# Substitutions in a nanobody against an AIG2-like protein

The starting design is a nanobody that sets all three CDR loops against a gamma-glutamylcyclotransferase AIG2-like domain-containing protein from Bacillota.

Target sequence: MYLNRLFVYGTLLPGLANYDRYLKSCKPKTFPAKAKGVMYHLLQDGYPIVQDGEGEVKGVIFESPELLVILPEIDEIHKFTGVESQSDLIREIRDVTNLETGETVKAHMYLWPPTKAHWLEESAEVIEHGDWLKFLHQKN

Starting nanobody: QLQLVESGGGLVQAGGSMRLSCAASGTIKGYIVGWHRQAPGKQRELVAKIGGKRTYYDDSVKGRFTISRDNTKNTVYLQMNSLKVEDTAVYYCAAAGLLSGSPKYWGQGTQVTVSS

Here is the predicted structure of the unmutated complex.
Amino acid sequence: MYLNRLFVYGTLLPGLANYDRYLKSCKPKTFPAKAKGVMYHLLQDGYPIVQDGEGEVKGVIFESPELLVILPEIDEIHKFTGVESQSDLIREIRDVTNLETGETVKAHMYLWPPTKAHWLEESAEVIEHGDWLKFLHQKN
Amino acid sequence: QLQLVESGGGLVQAGGSMRLSCAASGTIKGYIVGWHRQAPGKQRELVAKIGGKRTYYDDSVKGRFTISRDNTKNTVYLQMNSLKVEDTAVYYCAAAGLLSGSPKYWGQGTQVTVSS
Repeated sequence: MYLNRLFVYGTLLPGLANYDRYLKSCKPKTFPAKAKGVMYHLLQDGYPIVQDGEGEVKGVIFESPELLVILPEIDEIHKFTGVESQSDLIREIRDVTNLETGETVKAHMYLWPPTKAHWLEESAEVIEHGDWLKFLHQKN
Repeated sequence: QLQLVESGGGLVQAGGSMRLSCAASGTIKGYIVGWHRQAPGKQRELVAKIGGKRTYYDDSVKGRFTISRDNTKNTVYLQMNSLKVEDTAVYYCAAAGLLSGSPKYWGQGTQVTVSS
């Protein structure tokens, strides 16, 4: 049985263009969710990333039996090659809390590579509350 | 669109020094800015990069080259000391975000020739 859950927290969130472009056609089940990590906004890229840490990240579980089919395309937009040194982001399986049920489930999640941790200073802005949509609204 | 213009290249004897400048048309804050070089018949390779206060150097130039930036002038510098003939190349300035397989913006390049 393949894992058919993806935790999204940025440009792939429902209501945004990349959701419509890449995820909506799968007619997924979506659930509000949270995961452990520290969120940053990349100043010149305009995207969020999450680094391992004690913070909390707000997002959505995307669940679909079609996830396996589309995952290579989602990897491509994150520049994940399966090899950390050759990837922009890495994809791992993480515990994520489904906020509708209170249950912790496994989901795919893209993360900032540990080997690049030191490059975030002055190139990224920490989002202490872990909510990228709220951050974007506050910037407007 | 960020435009990058390199200057400071030329002819120098082995053992000499040279300073390259990369002037940007706008803010370089938040970019990782790097110097790449391409020798005849070789692939373009990263020489050094700077993001905020972090630097990276290729092993072939460590201890000889220093990258620095001045955000108020939107300029990045490459100080090249103890130059070797094998440093001969076209040097390109490039600017990238943190998520990229390749830099977003490239300069036109400046020739550095090291004679023996």

Numbering is sequential along each chain, not by an antibody scheme. All structures and binding changes come from computational prediction, not measurement.

Nanobody residues I32, K49, R54 and Y56 gather around W119 on a target helix, while K53 and R54 form salt bridges with target E122 and E121, respectively. In CDR1, K29 and Y31 meet target Q44. In CDR3, L98 and L99 lie against target L42 and make backbone hydrogen bonds to D45.

Each mutant is compared with the parent sequence, the best design so far, and its substitutions are kept only where stated.

## G52L and K53R

Together, G52L and K53R are predicted to impair binding. In the parent sequence, G52 grazes target E121 and E122, and K53 pairs with E122. The mutant cannot be placed reliably. Arginine keeps the charge, but either larger side chain may fit poorly.

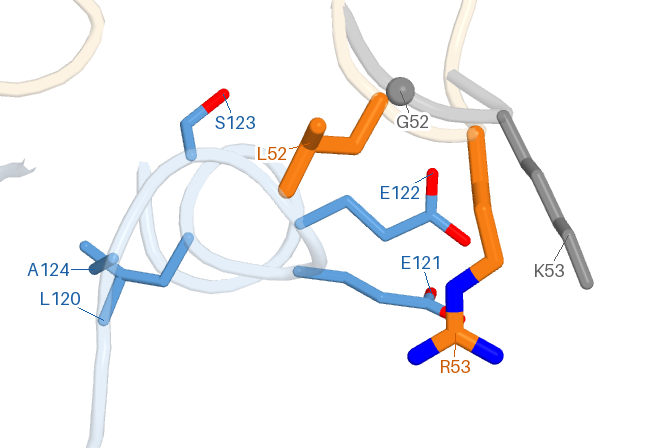
G52L and K53R overlaid on the parent pose near target E121 and E122, with old side chains gray, new ones orange and target residues blue. Only one of the repeated predictions is pictured each time, with dashes for its possible hydrogen bonds; the description keeps to bonds found in a majority of the models.

## I32M and K53R

Pairing I32M with K53R also impairs predicted binding. The original residues contact target W119 and E122, respectively, but the new pose is uncertain. K53R is common to both mutants so far, which makes it suspect without isolating it.

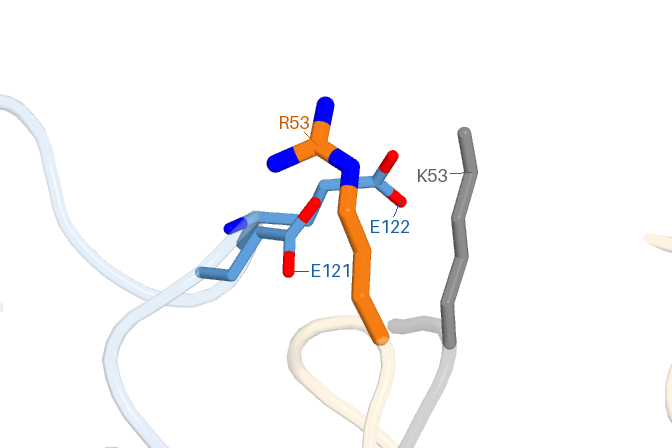
K53R overlaid on the parent pose beside target E121 and E122.

## I32V and R54N

I32V with R54N is predicted to improve binding greatly. V32 still rests on target W119. N54 gives up the E121 salt bridge but stays against H118 and W119, adding a hydrogen bond to the H118 backbone.

Elsewhere, nanobody G30 and G52 gain backbone hydrogen bonds to target S123 and E122, respectively, and framework R69 pairs with E122. Nanobody K29 loses its bond to Q44, K53 leaves E122, and L99 leaves L89. The shorter side chains may let the nanobody settle differently against the helix. This mutant becomes the parent sequence.

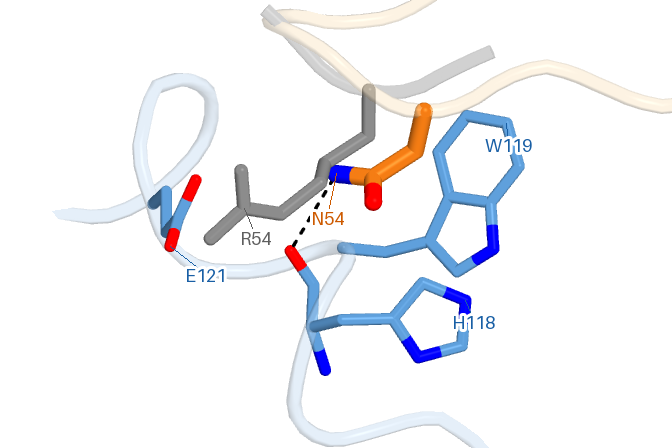
R54N beside target H118, W119 and E121.

## K53R and N54R

Predicted binding is impaired by K53R with N54R. K53 has no stable contact, and R53 only brushes target E121. R54 still lies against H118 and W119 but lacks asparagine's hydrogen bond, and the backbone bonds from nanobody G30 and G52 disappear. The longer side chains may disturb the seating.

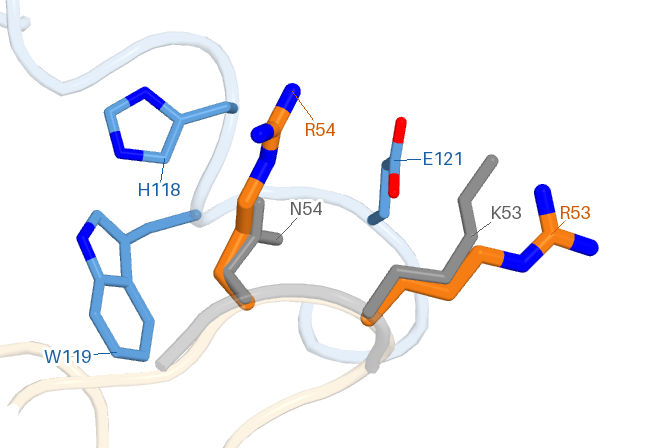
K53R and N54R near target H118, W119 and E121.

## G30N and Y31N

G30N and Y31N are predicted to impair binding severely. In the parent sequence, G30 bonds through the backbone to target S123, while Y31 rests on Q44 and hydrogen-bonds to it. No dependable pose emerges, but asparagine plausibly cannot replace the broad surface of the tyrosine ring.

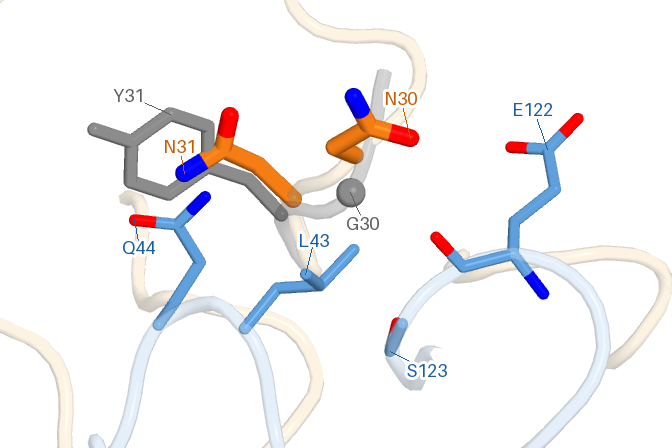
G30N and Y31N overlaid on the parent pose near target L43, Q44, E122 and S123.

## K53N and N54T

Combining K53N with N54T strongly impairs predicted binding and leaves the pose unresolved. Threonine, shorter and branched, may miss the bond that N54 makes to target H118. Losing the charge of K53 near an acidic patch could also matter.

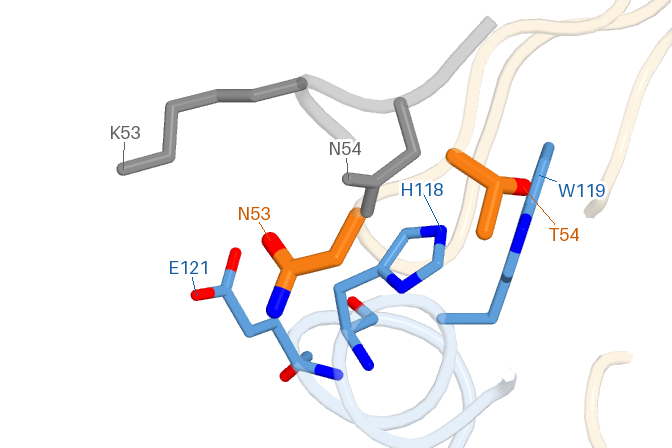
K53N and N54T overlaid on the parent pose near target H118, W119 and E121.

## G30L and L98T

The G30L, L98T mutant is predicted to bind far more weakly. Nanobody L98 normally nestles among target W112, W119, L120 and S123, a largely hydrophobic site that small, polar threonine would probably underfill. L30 might also disturb the backbone bond to S123. Neither idea can be checked without a reliable pose.

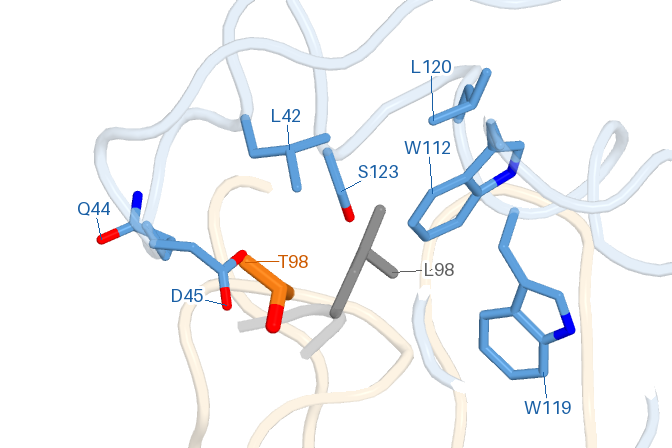
L98T overlaid on the parent pose among target L42, W112, W119, L120 and S123.

## G30T and A96S

G30T with A96S is predicted to improve binding. T30 keeps the backbone bond to target S123, and adds packing against L43 and a hydrogen bond to Q44, a combination suited to threonine's methyl and hydroxyl groups. S96, like alanine, only skims Q44. Nanobody K104 gains a hydrogen bond to Q44, while G52 loses its bond to E122. The contacts point toward T30, although neither substitution is tested alone. Both are carried forward.

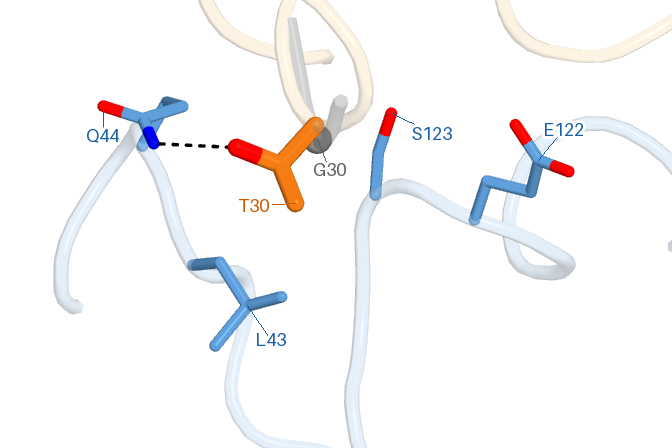
G30T beside target L43, Q44, E122 and S123.

## L98F and S100K

L98F and S100K sharply impair predicted binding, and the mutant's placement is uncertain. Phenylalanine may be too bulky for the leucine site beside target W112 and W119. S100 hydrogen-bonds to target D88, a short-range arrangement that lysine may not reproduce despite its complementary charge.

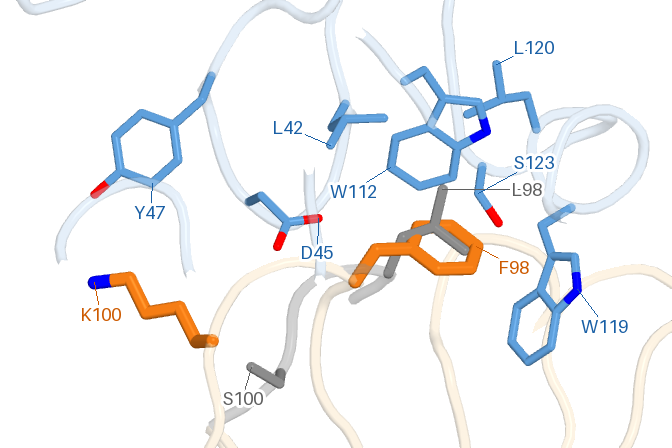
L98F and S100K with target L42, D45, Y47, W112 and W119.

## S96H and S100Y

S96H with S100Y is predicted to impair binding greatly. H96 loses serine's light contact with target Q44, and nanobody K104 loses a hydrogen bond to that residue. Y100 retains only the backbone bond to D88. Large rings seem poorly suited to this polar network.

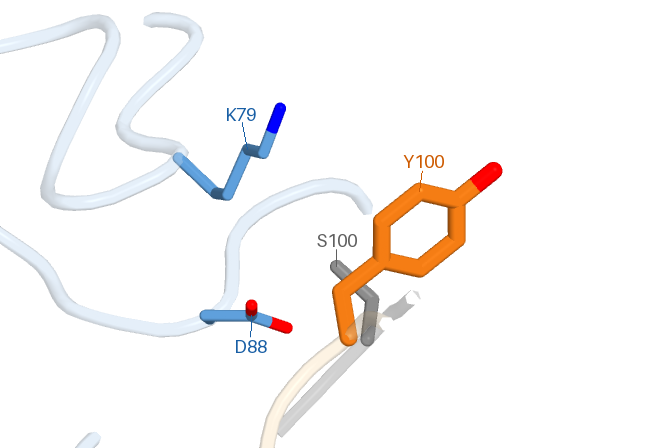
S100Y beside target K79 and D88.

## V32I and N54M

Predicted binding improves with V32I and N54M. Isoleucine, like valine, rests on target W119. M54 gives up the hydrogen bond to H118 but still lies against H118 and W119, and nanobody L98 gains contact with L42. More nonpolar surface against these rings may outweigh the lost bond. Both substitutions enter the parent sequence.

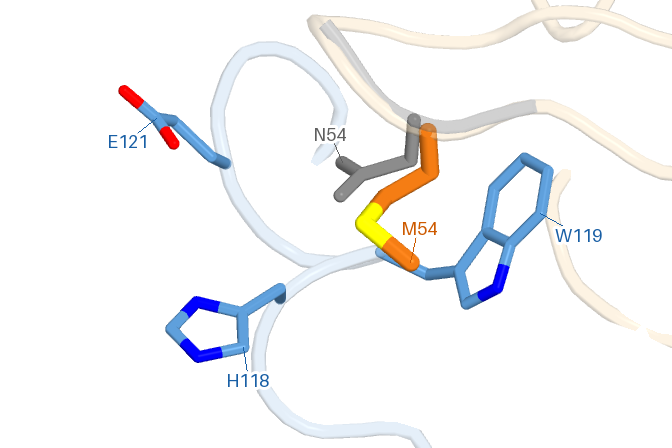
N54M beside target H118, W119 and E121.

## I50E and T55F

I50E and T55F are predicted to impair binding severely. Both original residues lightly touch target W119, and neither replacement holds a contact. Nanobody K29 and R69 also lose their contacts with E122. The effect may be indirect, perhaps through a change in CDR2 shape or added negative charge near the target's glutamates.

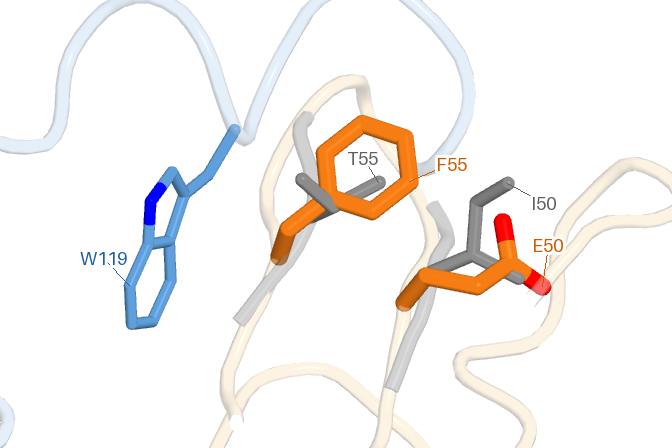
I50E and T55F near target W119.

## I32V and M54R

Introducing I32V and M54R impairs predicted binding. Both positions still contact target W119, and R54 also keeps H118, so the contacts do not explain the difference.

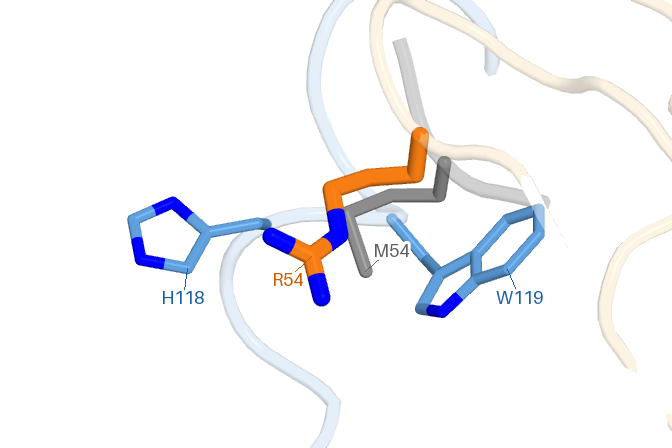
M54R beside target H118 and W119.

## K29H and G97K

K29H with G97K is predicted to impair binding greatly. In the parent sequence, K29 leans on target E122, and G97 just reaches Q44 and D45. The mutant has no trustworthy pose. Histidine largely removes a charge beside E122, while lysine may crowd or reshape CDR3.

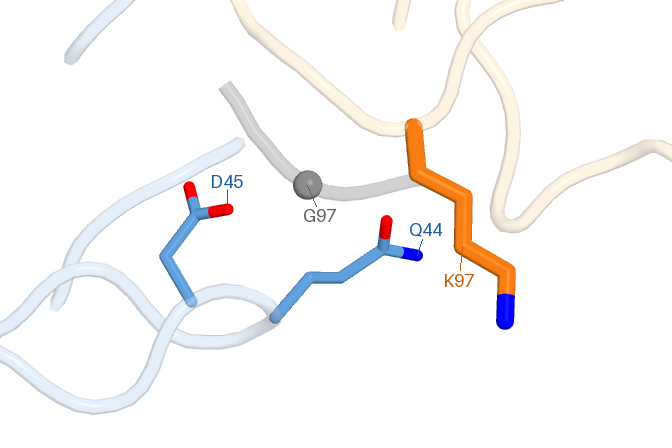
G97K near target Q44 and D45.

## L98R and L99N

A large loss of predicted binding follows L98R and L99N. Between them, the leucines cover target L42, Y47, W112, W119 and L120, and both make backbone bonds to D45. The new pose is undetermined, but charged and polar side chains probably suit this hydrophobic surface poorly.

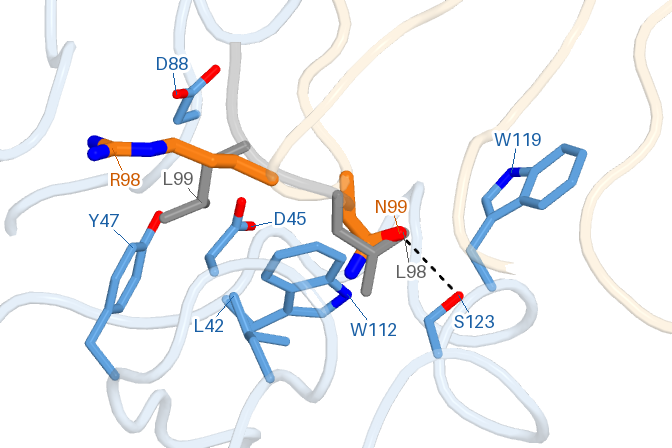
L98R and L99N with target L42, D45, Y47, D88, W112 and W119.

## The final design and the target's preferences

The best design carries G30T, R54M and A96S relative to the start. It is predicted to bind far better, with a confidently modelled interface.

Final nanobody: QLQLVESGGGLVQAGGSMRLSCAASGTIKTYIVGWHRQAPGKQRELVAKIGGKMTYYDDSVKGRFTISRDNTKNTVYLQMNSLKVEDTAVYYCAASGLLSGSPKYWGQGTQVTVSS

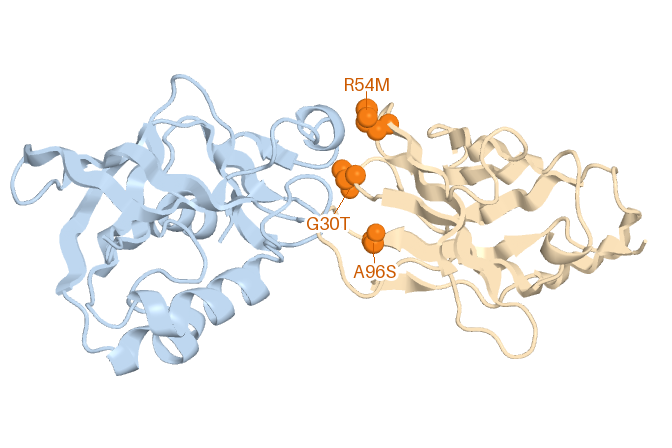
The final complex, with the target pale blue, the nanobody pale orange and side chains that differ from the start as orange spheres.

Because substitutions come in pairs, preferences at single positions are inferences. The predictions favor nonpolar side chains around target W119, supplied by nanobody I32, M54 and L98, with L99 extending the cover to target L42 and Y47. Asparagine is also workable at position 54.

Polar contacts surround this core. Nanobody T30, Y31 and K104 hydrogen-bond to target Q44, the small S100 bonds to D88, and the basic K29 and R69 meet E122.

The predictions disfavor polar or aromatic replacements for nanobody L98, bulky residues at 96, 97 and 100, and arginine at 53 or 54. They also favor leaving I50 and T55 in place, even though these make little direct contact.